# Side-chain changes in a minibinder against phosphopantetheine adenylyltransferase

The target was phosphopantetheine adenylyltransferase from Coxiellaceae, an enzyme of coenzyme A biosynthesis. The binder was a 66-residue miniprotein. Every structure and binding outcome described here came from computational prediction, not from measurement.

Target sequence: MVVYPGTFDPLTQGHIDIVRRALFLFENITIACYASPIIGDRTSYLSLSERVRLIKEVFSDSPNIKVVSFKGLLVDFVKQNNTPIILRGLRSVADFDYELQLAYMNYRLSPEIETVFLSAREGYNYISGTLVREIMELGGDISSFVPVPISEWLKKRKK

Starting binder: SVDEVWEKLFDRIIEIARAFGTPDAREAERTARAQMARRRAAGGGNLHTVALFLDTPDGLRVEFYR

The site centred on a target strand running from E114 to S119, whose backbone was available for hydrogen bonding. On one side lay a largely nonpolar patch formed by target F24, L25, F26, P84 and I85. On the other, a target helix presented F96, L100, Y104 and Y107. Charges marked the ends, with target E114 at one and R21 and R121 near the other.

The starting binder paired its first strand with the target strand through the backbones of V50 and L52. Its first helix laid V2, V5, W6 and L9 across the nonpolar patch, while binder W6 and R39 both engaged target E114. Each round applied script-chosen changes to the current lead, the best design up to that point, and was judged against it.

## Round 1: T49R and T56D

Together, T49R in a binder loop and T56D in the first strand were predicted to diminish binding. T49 had rested against target L100 and F117, whereas T56 only grazed target S119. The variant could not be placed reliably. A long, charged arginine may have suited the nonpolar surroundings of position 49 poorly, but this round could not separate the two changes. Neither was kept.

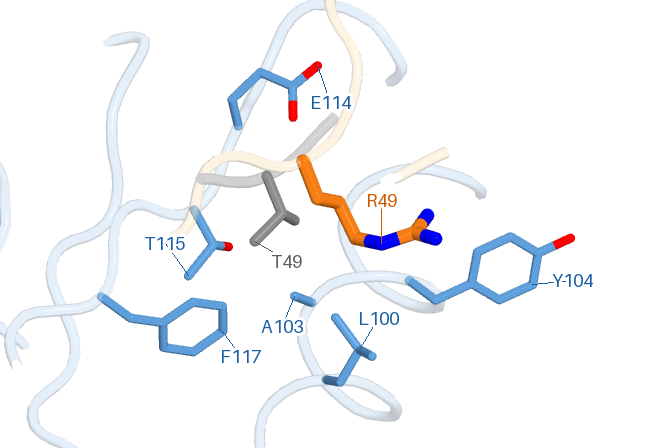
T49R near target L100, Y104, E114 and F117, with the old side chain in gray, the new one in orange and target residues in blue. These views use one predicted model apiece and draw its polar contacts as dashes; a bond that most other predictions lack is treated as absent in the text.

## Round 2: D55L

The predicted effect of D55L, in the binder's first strand, was negative. The aspartate had formed salt bridges with target R21 and R121, and the leucine variant had no dependable binding geometry. Leucine cannot pair with a positive charge, so the starting arrangement probably relied on those bridges. The starting design remained the current lead.

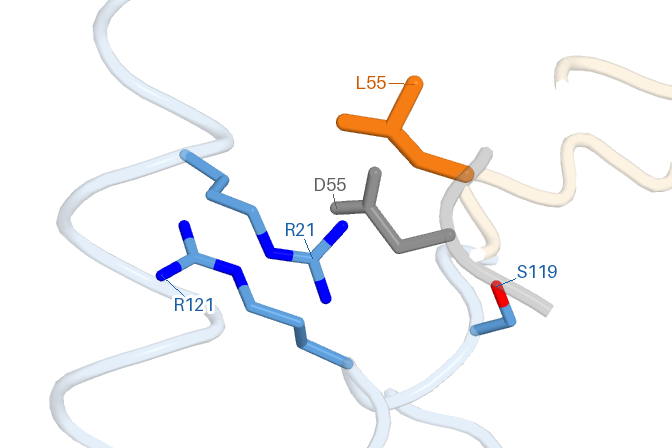
D55L near target R21, S119 and R121, with the variant laid onto the earlier design's pose.

## Round 3: L54D

Changing the neighbouring strand residue, L54D, was predicted to boost binding. The leucine had packed against target L118 and made a backbone hydrogen bond to target S119. The aspartate only brushed target R21 and S119. In addition, binder T49 lost its packing with target L100, as did binder L52 with target V116.

An acidic group near an arginine may have been favourable, but these sparser contacts did not explain the gain. L54D was carried forward in the new current lead.

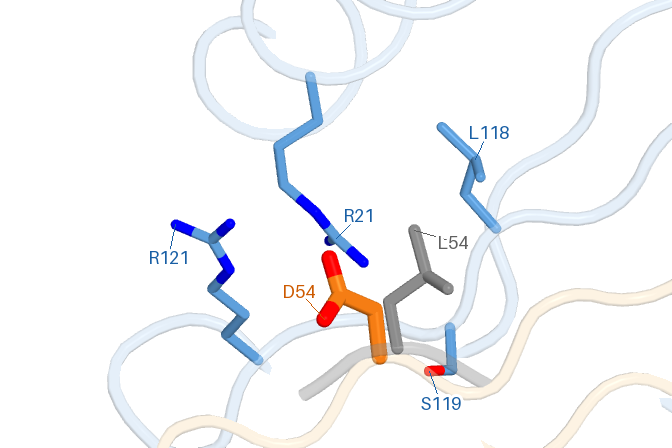
L54D with target R21, L118, S119 and R121.

## Round 4: T56D

With T56D alone, the binder was much less likely to bind, by the model. This strand threonine had no consistent contact with the target, yet the aspartate variant found no convincing position. Direct contacts offered no explanation, although a third consecutive acid after binder D54 and D55 might have destabilised the strand. The change was dropped.

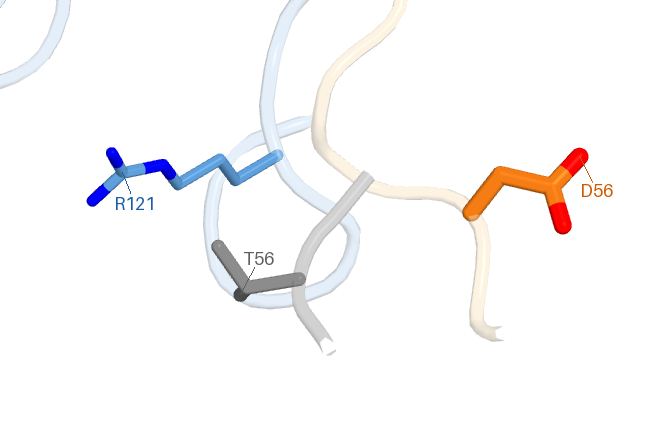
T56D near target R121, with the variant laid onto the earlier design's pose.

## Round 5: I16V

Predicted affinity was lower after I16V in the binder's first helix. The isoleucine had just reached target F24 and L25, and with valine the complex became uncertain. Valine is shorter by one carbon, which may have weakened this marginal contact or the binder's own packing. I16 stayed.

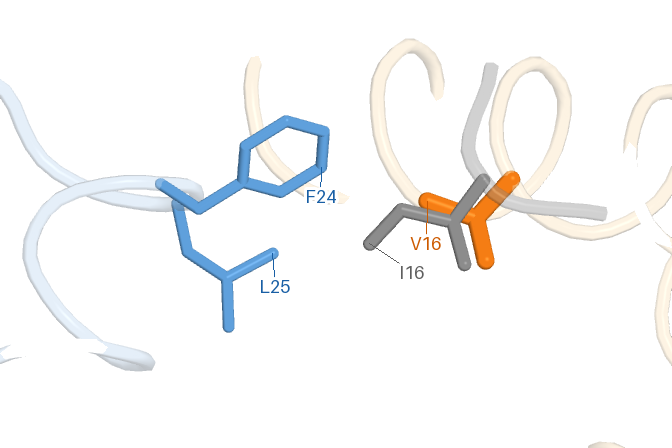
I16V beside target F24 and L25.

## Round 6: I16F

A larger residue at the same position, I16F, was expected to hurt binding severely. The light contact of isoleucine with target F24 and L25 gave way to a complex too uncertain to interpret. Since both a smaller and a bulkier hydrophobic residue fared worse, the position appeared to depend on shape as well as nonpolar character. The current lead was unchanged.

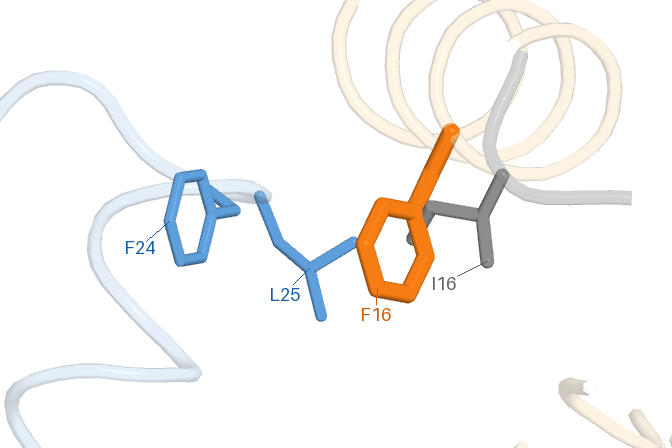
I16F beside target F24 and L25.

## Round 7: A51I

A51I, in the binder's first strand, had a negative predicted effect. Alanine had made glancing contact with target F117, and no trustworthy arrangement emerged with isoleucine. A branched side chain may have been difficult to accommodate where the two strands approached each other. Alanine was retained.

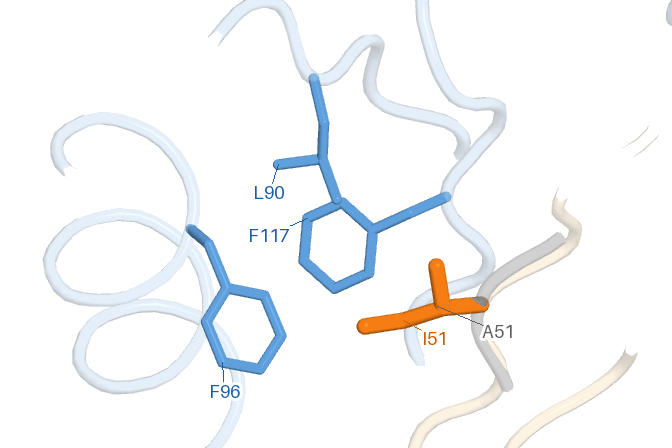
A51I among target L90, F96 and F117.

## Round 8: F53K

Farther along that strand, F53K was predicted to diminish binding sharply. In the current lead, phenylalanine only skimmed target S119, and the lysine variant could not be positioned with confidence. So faint a contact did not account for the loss, though a charge may have been costly beside this mostly nonpolar surface. The change was discarded.

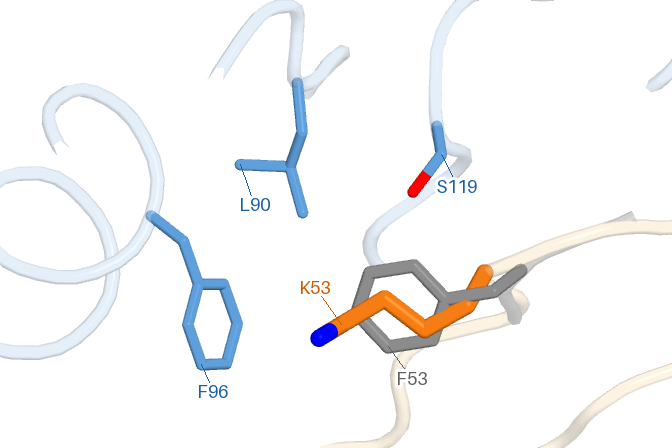
F53K with target L90, F96 and S119.

## Round 9: R12V and R39N

Combining R12V in the binder's first helix with R39N in its second gave much lower predicted affinity. R12 had lain against target L25, and R39 had formed a salt bridge with target E114. The variant's placement was unresolved. Both replacements removed reach and positive charge, and either or both could have been responsible. The arginines were kept.

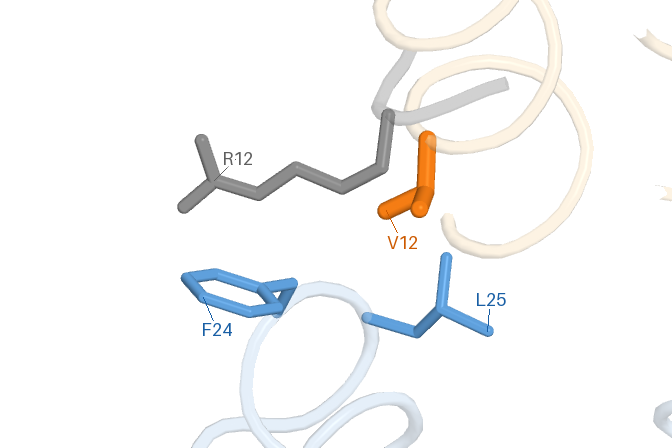
R12V beside target F24 and L25.

## Round 10: R39H

The single change R39H had a strongly negative predicted effect. Arginine had bridged to target E114, whereas histidine yielded no reliable complex. Histidine is shorter and mostly uncharged at neutral pH, making it a poor substitute in an ion pair. With binder R12 intact, the result suggested that this salt bridge mattered in itself, and R39 stayed.

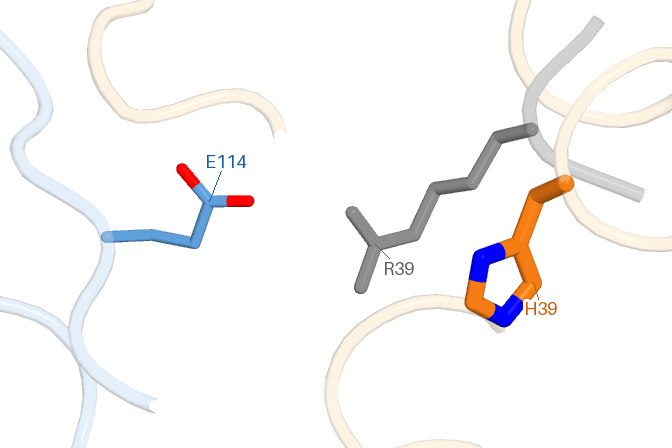
R39H with target E114.

## Round 11: H48R

H48R, in the loop preceding the binder's first strand, made the design far less likely to bind, by the model. Histidine had nestled against target Y104 and Y107, but the arginine variant lacked a well-defined position. A compact ring may have fitted these tyrosines better than a long, flexible cation. The change was not adopted.

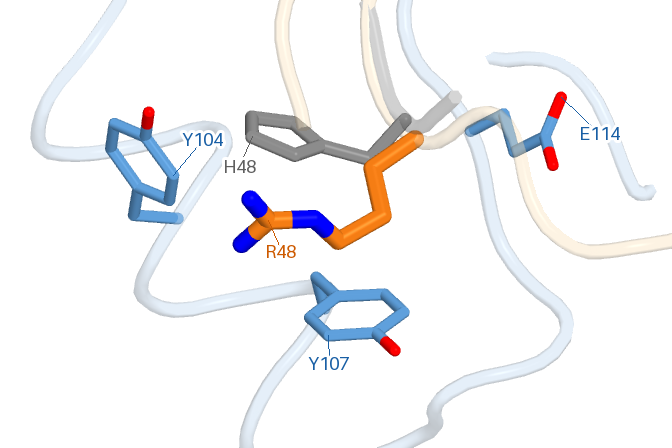
H48R near target Y104, Y107 and E114.

## Round 12: H48F

H48F was expected to hurt binding. Phenylalanine preserved the packing against target Y104 and Y107 and extended it to A103. Binder N46 also gained a backbone hydrogen bond to target Y107, and binder F53 gained packing with target V116.

These additions did not explain the decline. Histidine's smaller size or polar nitrogens may have offered something a phenyl ring could not, and it remained in the current lead.

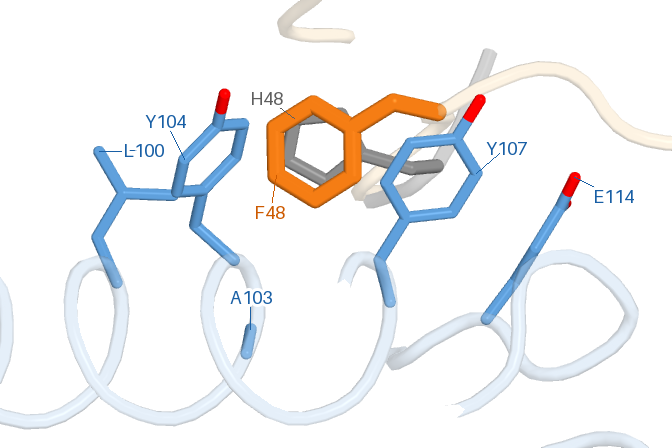
H48F among target L100, A103, Y104, Y107 and E114.

## Round 13: V50A

Predicted affinity fell with V50A, at the start of the binder's first strand. Valine had lightly contacted target T115 and F117. Alanine did the same and also grazed target L100, so the contacts revealed little. Valine favours strand conformations more than alanine does, which may have accounted for the difference. V50 was retained.

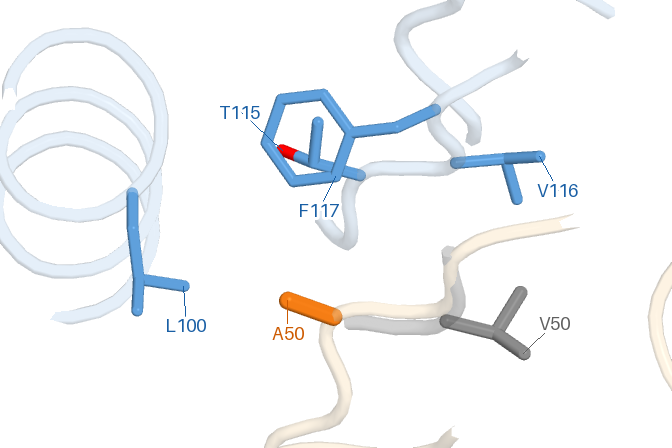
V50A with target L100, T115, V116 and F117.

## Round 14: D55L

D55L, now made in a binder carrying L54D, was predicted to boost binding greatly. In this background, D55 had no persistent target contact. Leucine packed against target L25 and made a backbone hydrogen bond to target R21.

The effects spread across the interface. Binder H48, L52 and F53 gained packing with target E114, F96 and V116, respectively. In the binder's first helix, V5 lost its packing with target F26, W6 its packing with target E114, and K8 its salt bridge to target E27.

The contrast with round 2 showed how much a change could depend on its neighbours. There, leucine had replaced an aspartate engaged in salt bridges. Here those bridges were already absent, so it plausibly added nonpolar contact at little cost, while D54 kept a negative charge nearby. The design with L54D and D55L became the current lead.

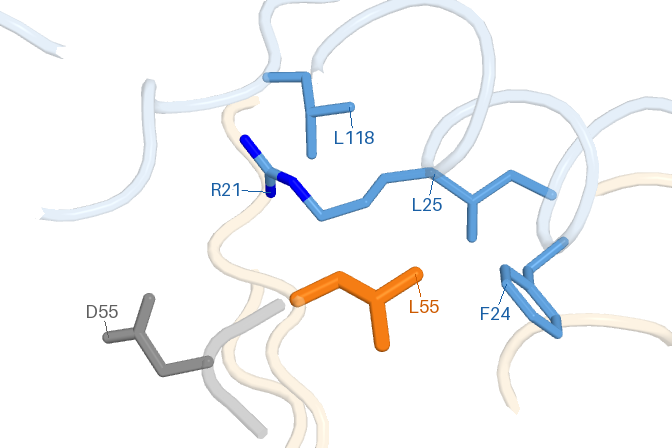
D55L near target R21, F24, L25 and L118, with the old binder laid onto the new pose.

## Round 15: H48L

The predicted effect of the loop change H48L was strongly negative. Like histidine, leucine lay against target Y104, Y107 and E114, although binder F53 lost its packing with target L118. The local contacts did not explain so large a drop. Taken with the arginine and phenylalanine variants, it suggested that a small polar ring best suited a site combining tyrosines with a carboxylate. H48 stayed.

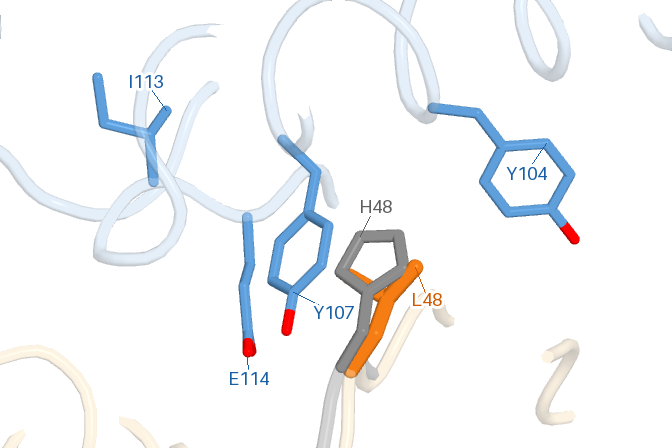
H48L with target Y104, Y107, I113 and E114.

## Round 16: W6H

W6H, in the binder's first helix, left predicted affinity far lower. Tryptophan had packed against target I85 and V116 while hydrogen bonding to target E114. Histidine kept that bond and rested on E114, but no longer covered the nonpolar pair. Binder V2 also lost packing with target E114, binder L9 lost packing with target L25, and the salt bridge from binder R39 disappeared.

The hydrogen bond alone was evidently insufficient. The broad indole ring probably helped seat the whole helix, and W6 was kept.

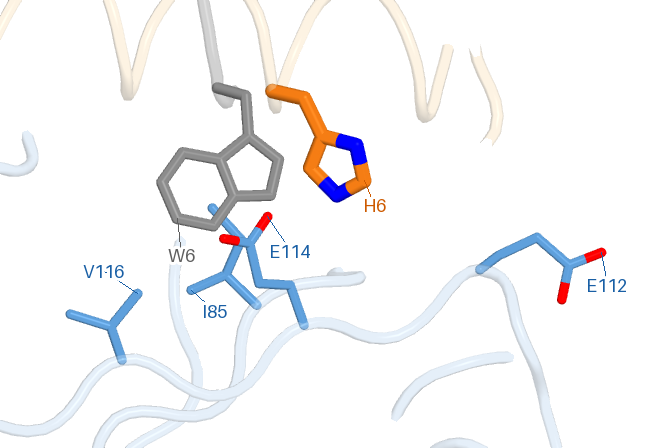
W6H among target I85, E112, E114 and V116.

## Round 17: S1Q and L52F

With S1Q at its amino terminus and L52F in its first strand, the binder was less likely to bind, by the model. Serine had brushed target P84, and glutamine touched target N82 and P84 just as lightly. At position 52, packing moved from target F96 and F117 to L90 and S119, while binder D54 gained a hydrogen bond to target S119.

Leaving the aromatic pair was a plausible cost, but neither change was tested alone. Both were set aside.

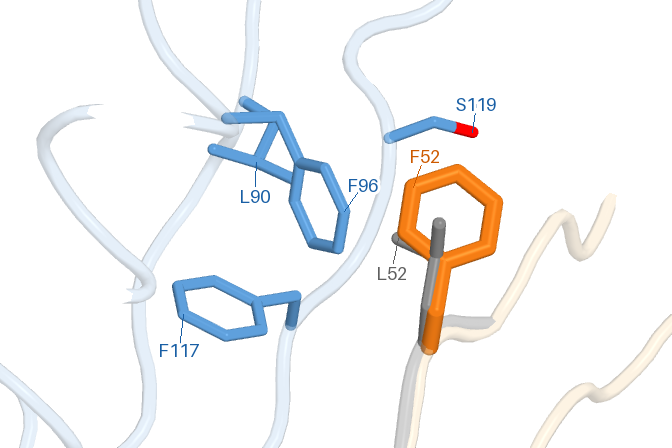
L52F with target L90, F96, F117 and S119.

## Round 18: F53I and R66N

F53I in the binder's first strand, together with R66N at its carboxyl terminus, was expected to help binding. Isoleucine preserved phenylalanine's packing against target L25, V116 and L118, along with the backbone hydrogen bonds to target F117 and S119. R66 had made a backbone hydrogen bond to target Y104, which asparagine merely grazed. Binder W6, A51 and D54 gained packing with target E114, V116 and S119, respectively.

Isoleucine's preference for strands may have steadied the pairing, but the gain could be assigned only to the two changes together. Both were carried forward.

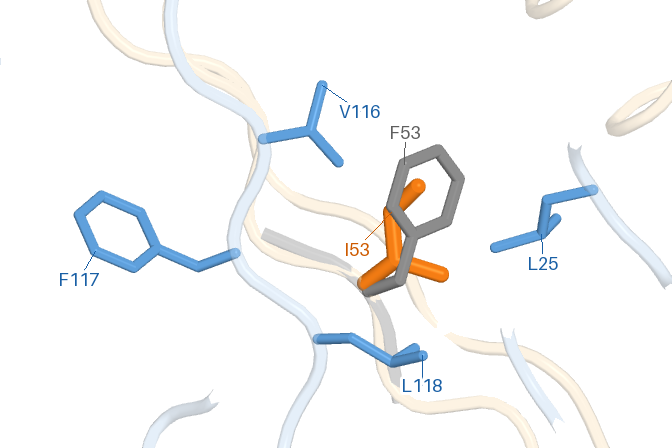
F53I with target L25, V116, F117 and L118.

## The resulting design: F53I, L54D, D55L and R66N

The best design overall came from round 18: SVDEVWEKLFDRIIEIARAFGTPDAREAERTARAQMARRRAAGGGNLHTVALIDLTPDGLRVEFYN

Its predicted affinity was far higher than that of the starting binder, and its interface was modelled with confidence. The strand pairing had shifted by one residue: binder A51 and I53 now made the backbone hydrogen bonds originally supplied by V50 and L52.

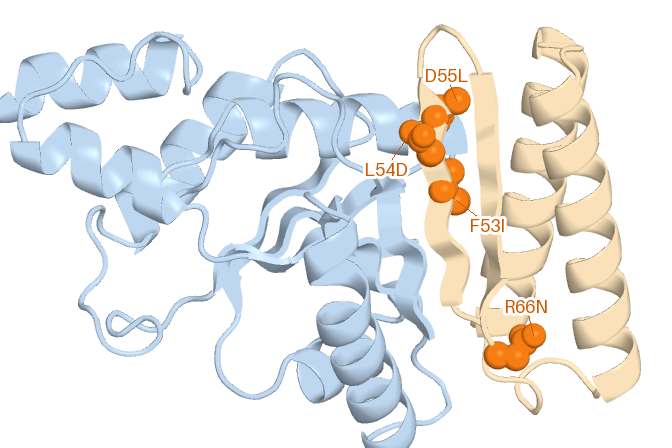
The whole final complex, with the target in pale blue, the binder in pale orange and the side chains that differ from the start as orange spheres.

## What this target wanted from a binder

The predictions favoured a binder strand paired with the backbone of target T115, F117 and S119, with nonpolar side chains of modest size on both faces. Binder V50 and L52 faced the surface formed by target F96, L100 and F117, supported by binder Y65. On the other face, a small A51 met target V116, and a branched I53 met target L25, V116 and L118. Leucine at binder position 55 was favoured once aspartate occupied position 54, but not before.

Around the strand, the preferred binder covered the target's nonpolar patch with V2, V5, L9, the long R12, a suitably sized I16 and the large ring of W6. It addressed target E114 with a hydrogen bond from W6 and a salt bridge from R39, and set the compact polar ring of H48 against target Y104 and Y107.

The predictions argued against shrinking binder W6, R39 or V50, enlarging A51, resizing I16, or exchanging H48 for arginine, phenylalanine or leucine. Lysine at position 53 and aspartate at position 56 were also disfavoured in the background tested. Added contacts alone did not ensure higher predicted affinity, and the value of a side chain depended on the arrangement around it.